# Side-chain substitutions in a minibinder against a FlgN family protein

The binder covers a largely helical surface of a FlgN family protein from Bacillota. Two stretches of the target chain, far apart in sequence, form most of this surface, which mixes aliphatic and aromatic side chains with polar and charged ones.

Target sequence: MTVNDLAACLRQEIELAAGIVHTLDEQQQALLRLDLAGLEASVPALEKLTDELRQAEERREATARALAEEHELDGTTPLRELLAVLPAPVGRELEQAGRRLGSLIEEIRHRNHANYVLMLNAARFNRAILQFVAGTTATYAPDGVRGEAGEARSLILNKEA

The starting design is a minibinder of 63 residues arranged in four helices.

Starting sequence: SEEEAFEEAWRRFVDRNPEYRDDPFMRKMFRLFHEDPERYFRVMAHFGQGLSPERARELLESL

Each step introduces one or more substitutions into the baseline, the best design up to that point. Substitutions always refer to the binder. Every structure, and every gain, loss or lack of change in binding, is a computational estimate rather than a measurement.

## Helix 3 aromatics and the C-terminal end

Following R16K, F41Y and R55K, the binder is predicted to bind about as strongly as before. Binder residue 41 gives up its packing against target L130, and K55 lacks the salt bridge that arginine makes with target E57. Position 16 stays peripheral. New contacts elsewhere, including a hydrogen bond from binder S62 to target E57, may offset the losses. The starting design remains the baseline.

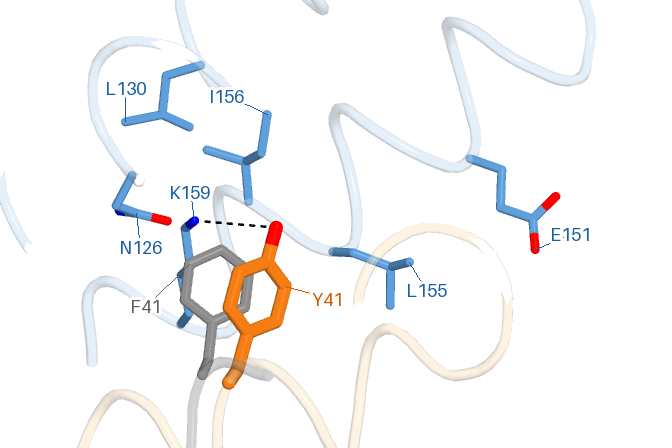
F41Y near target N126 and L130, with the old side chain in gray, the new one in orange and target residues in blue. These views use one predicted model apiece and draw its polar contacts as dashes; some don't hold up in repeat predictions, and the text doesn't count them.

Step 2 examines F25M, Y40E and F47I, which are predicted to reduce binding. Glutamate at binder position 40 loses the tyrosine's contact with target F125 and its hydrogen bond to target N126. Binder I47 touches target L39 and M119 but no longer reaches L31, L118 or A122, while binder M25 exchanges target L32 for F125. Removing three rings plausibly leaves this hydrophobic surface less well covered, and the set is discarded.

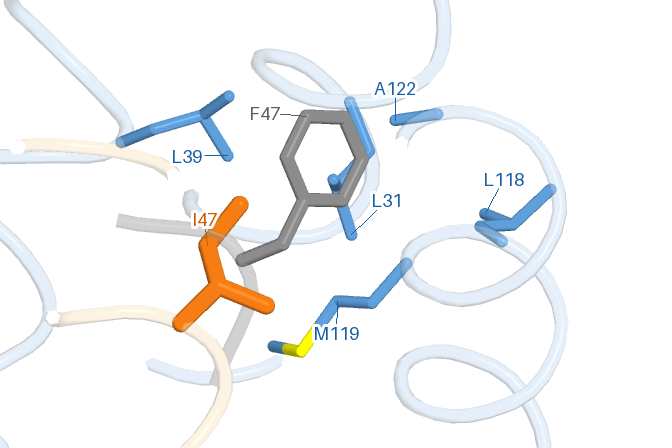
F47I among target L31, L39, L118, M119 and A122.

In the G48A, Q49F and L63V variant, predicted recognition of the target is poorer than in the baseline. The shorter binder V63 loses contact with target L101, the new ring at 49 finds no stable partner, and binder A48 only grazes target M119. The binder also shifts on the target, so the decline cannot be assigned to one position.

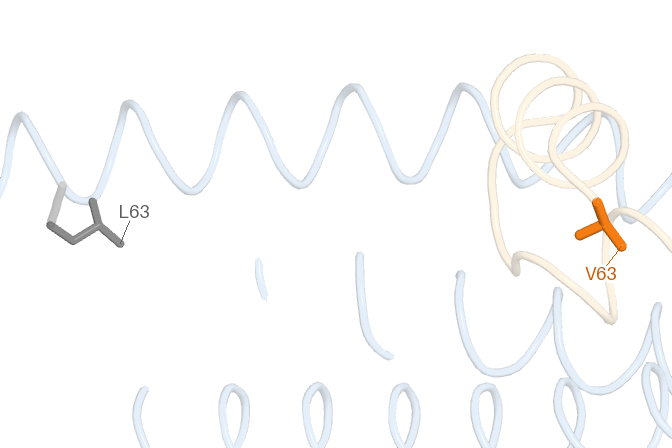
L63V, with the old binder overlaid on the new pose and no target residue near enough to draw.

The F25S, F47L and S62R variant is likewise expected to bind less strongly than the baseline. Serine at 25 largely gives up the ring's packing against target L32 and L34. Leucine at 47, like isoleucine, contacts target L39 and M119 but misses L31. Binder residue 62 loses its hydrogen bonding to target R60, the pose moves, and the salt bridge from binder R42 to target E40 breaks. Any of these losses could contribute.

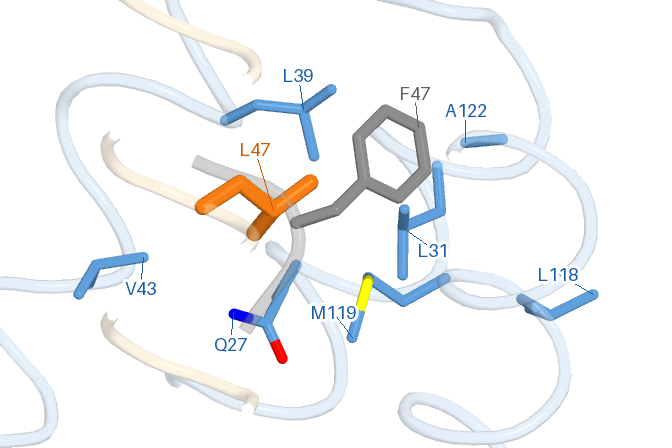
F47L with target L31, L39, M119 and A122.

## The junction of helices 3 and 4

Following R12E, L51Y and L63E, computed binding is about unchanged. Binder residue 12 rests against target F132 with either charge, suggesting that the contact does not need a cation. In a shifted pose, binder Y51 lies against target L46, replacing contacts with target T50 and N112, and binder E63 leaves target L101. The contacts do not explain why these losses cost so little.

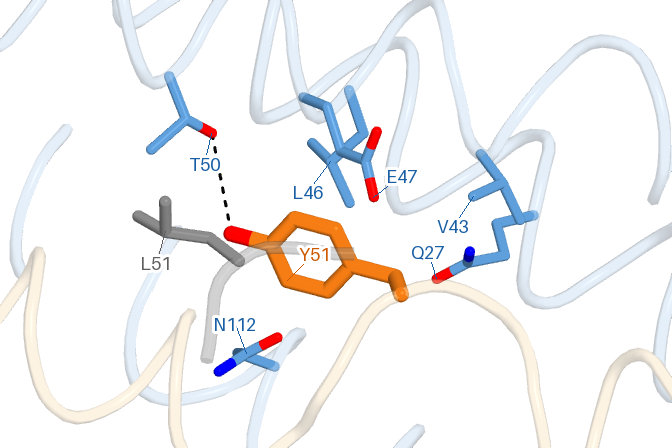
L51Y near target L46, T50 and N112, with the old binder overlaid on the new pose.

Step 6 introduces R16H, G50D and A56V, with no appreciable predicted effect on binding. Binder D50 places a negative charge near target E47, which is normally unfavorable, but a new salt bridge from binder R39 to target E40 may compensate. Valine at 56 meets target R109 as alanine does, and position 16 remains marginal. The baseline is still the starting design.

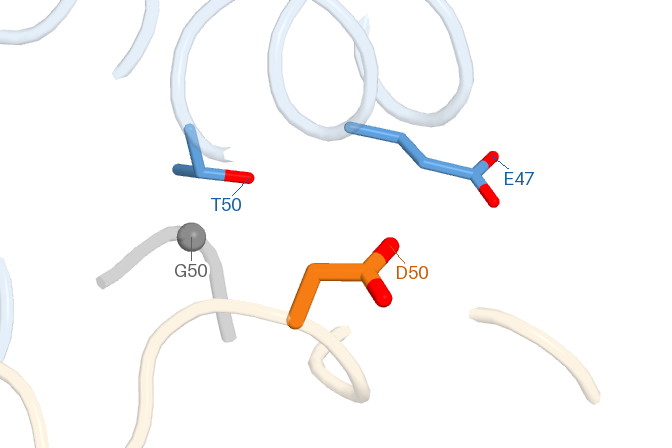
G50D beside target E47 and T50, with the old binder overlaid on the new pose.

## The face formed by helices 2 and 3

In the M26F, V43L and M44L variant, predicted recognition improves over the baseline. Binder F26 retains target N121 and F125 and adds A122. Position 43 moves from target L36 and L39 to L34, and position 44 from target A122 to N126. All three positions remain hydrophobic, so a better fit of shapes is the likely explanation, although their contributions cannot be separated. This variant becomes the baseline.

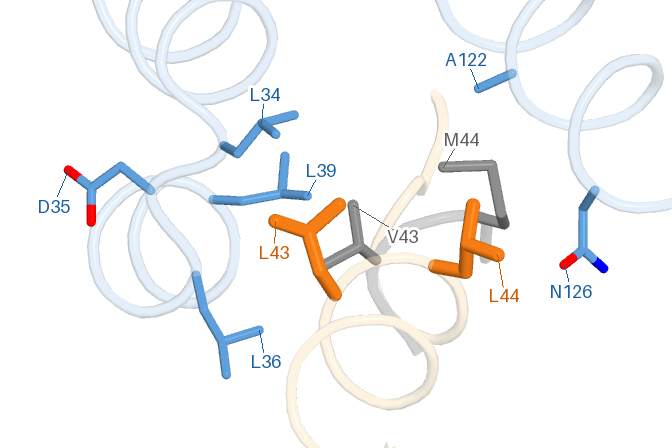
V43L and M44L with target L34, L36, L39, A122 and N126.

The L32A, F41W and A56V variant appears, by computation, to bind about as strongly as the new baseline. Tryptophan at 41 keeps target L130 and also reaches N126, whereas alanine at binder position 32 nearly loses touch with target L34. Binder V56 again contacts target R109. A small gain and a small loss may cancel, and none of the three is retained.

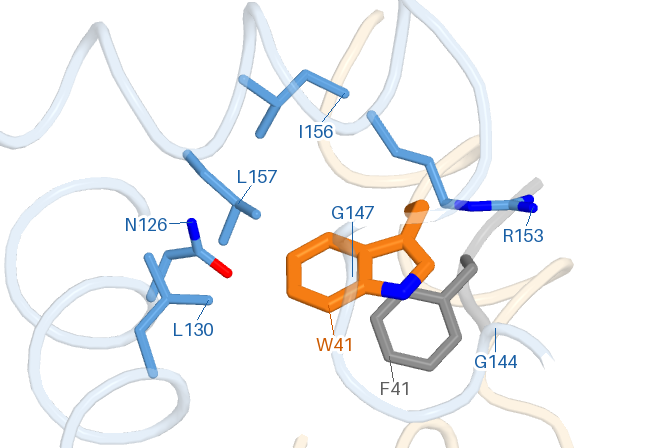
F41W near target N126, L130 and L157.

Following E2R, F25Y and H46L, the binder is predicted to bind more strongly. Binder Y25 preserves the ring's packing against target L32 and L34 and adds a hydrogen bond to the backbone of target L31. Binder L46 gives up histidine's hydrogen bond to target E40 but still lies against target L39 and E40. Position 2 has no persistent contact in either form. The added backbone bond is a plausible contributor, though it is not tested alone. All three substitutions are carried forward.

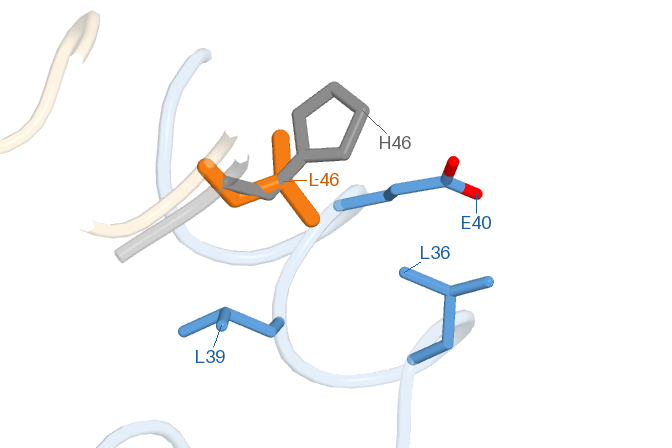
H46L beside target L36, L39 and E40.

Step 10 combines R12I, Y40V and S62R, and the prediction is a large reduction in binding. Valine at 40 touches target I129 and L130 but cannot supply the tyrosine's hydrogen bond to target N126, and contact with target F125 is lost. Binder R62 pairs with target D51 yet approaches the like charge of target R54, while binder I12 keeps target F132. The pose shifts as well. Together with step 2, this suggests a role for binder Y40, although S62R has also appeared in an earlier unfavorable set.

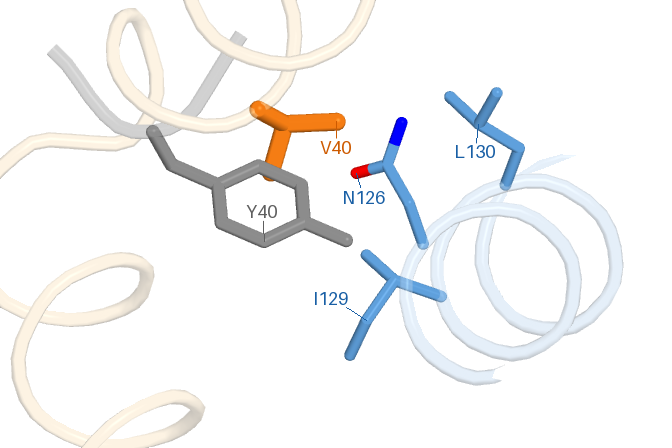
Y40V near target N126, I129 and L130, with the old binder overlaid on the new pose.

## The loops and adjoining helical positions

In the P18Q, Y20I and L46Y variant, predicted recognition is far poorer than in the baseline. The contacts offer little explanation. Binder residue 18 remains off the interface, binder I20 still meets target F125, and binder Y46 adds target L36 to L39 and E40, although binder F26 loses target A122. Replacing proline and tyrosine in one loop might disturb the binder's own structure, or the larger ring at 46 might fit poorly.

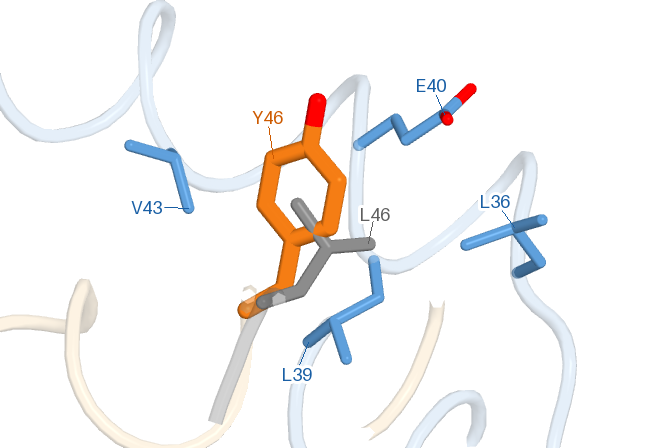
L46Y with target L36, L39, E40 and V43.

The P18K, F30L and L63F variant is expected to bind less strongly than the baseline. Phenylalanine at 30 spans target F125, I129 and F132, whereas leucine reaches only I129, and binder Y40 also loses target F125. Residue 63 keeps target I105 and trades target L53 and E57 for L101. Position 18 again has no lasting contact. Thinner coverage of the two target rings is a reasonable, unproven cause.

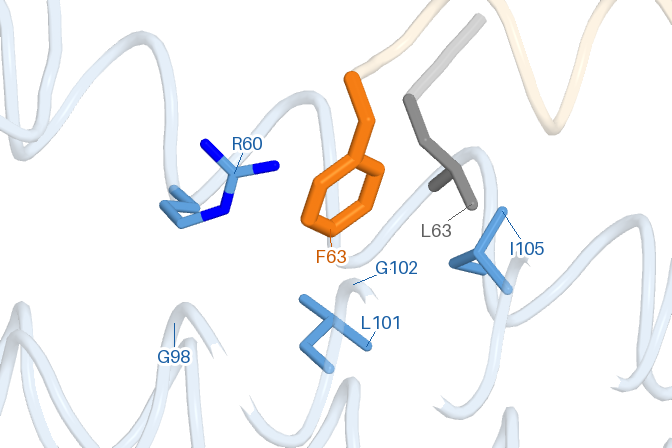
L63F near target L101 and I105, with the old binder overlaid on the new pose.

Following R16A, N17P and L51V, modelled binding is weaker. All three original binder residues are marginal contacts in this baseline, and V51 actually gains packing against target L46. The clearer losses lie elsewhere: binder F26 leaves target A122, and binder K28 loses its hydrogen bond to the backbone of target L32. Proline just after helix 1 may act indirectly by constraining the backbone. The step 9 design remains the baseline.

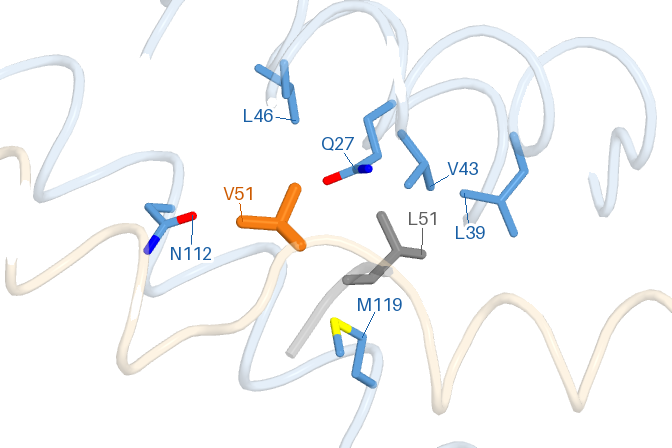
L51V among target Q27, V43, L46 and N112.

## Helix 3 and its neighbors

Step 14 examines F47M alone, and the prediction is enhanced binding. Methionine keeps target L31 and M119 while releasing target L39 and A122. Elsewhere, binder L32, L59 and L63 gain contacts with target L34, N112 and I108, respectively. A flexible, unbranched chain may reach target L31, which isoleucine and leucine miss in earlier variants, while letting the binder settle better than a rigid ring allows. F47M joins the baseline.

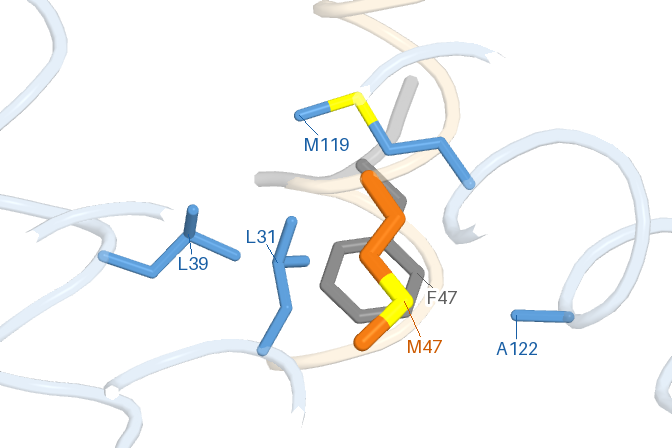
F47M with target L31, L39, M119 and A122.

In the F26Y, L59V and S62A variant, predicted recognition roughly equals that of the baseline. Binder Y26 retains target N121 and F125 but not A122, and binder A62 loses only glancing contacts. As the pose shifts, residue 59 moves from target T50 and N112 to H113 and Y116, and binder R55 gains hydrogen bonds to target Q27 and N112. Helix 4 may have several comparable placements. These substitutions are not kept.

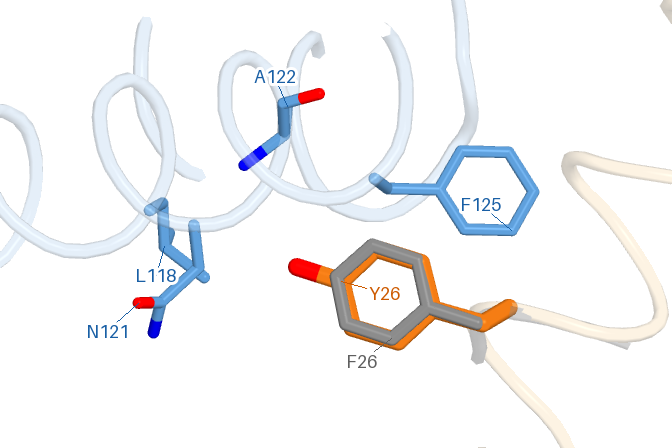
F26Y beside target L118, N121, A122 and F125.

The P37W variant also seems, in the prediction, to bind about as strongly as the baseline. Binder P37 rests against target L157, whereas tryptophan makes no persistent target contact despite its size. The proline contact therefore appears dispensable, and the baseline is unchanged.

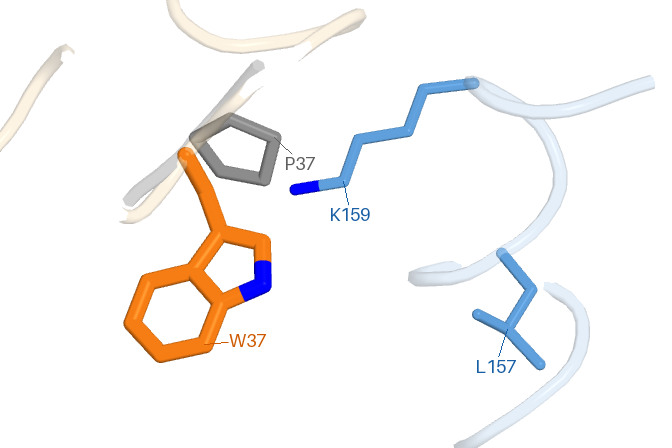
P37W with target L157 and K159.

## The interface as a whole

The best design is that of step 14, carrying E2R, F25Y, M26F, V43L, M44L, H46L and F47M. It is predicted to bind far better than the starting design, and its interface is modelled with confidence.

Final sequence: SREEAFEEAWRRFVDRNPEYRDDPYFRKMFRLFHEDPERYFRLLALMGQGLSPERARELLESL

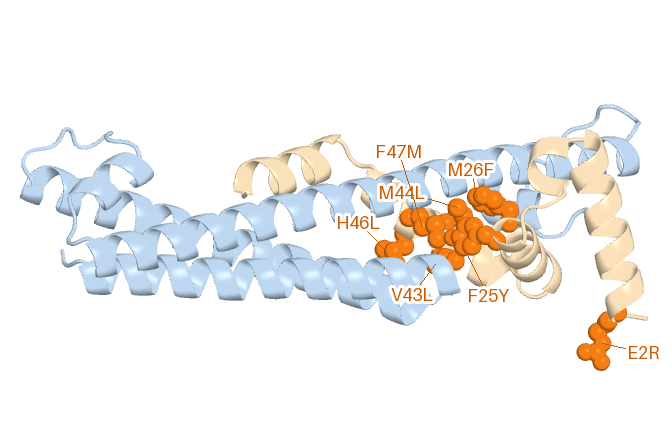
The final complex, with the target in pale blue, the binder in pale orange and side chains that differ from the start as orange spheres.

The predictions favor a broad hydrophobic face with a few well-placed hydrogen bonds. Aromatic binder residues F13, F26, F30, F33 and Y40 cover the target helix bearing F125, I129 and F132, with Y40 also bonding to target N126. Binder Y25 and K28 bond to the backbone of target L31 and L32 while packing against target L34. On helix 3, the favored combination is leucine at 43, 44 and 46, and methionine at 47 against target L31 and M119. Only the methionine's benefit is isolated by a single substitution.

The predictions disfavor sets that remove the rings at binder positions 20, 25, 30 or 40, put branched aliphatic residues at 47, or introduce proline at 17, tyrosine at 46 or arginine at 62, although each of these cautions rests on combined substitutions. Extra bulk at 37 or 41 brings no evident gain, so the predictions favor side chains that fit the target's hydrophobic surface over those that are simply larger.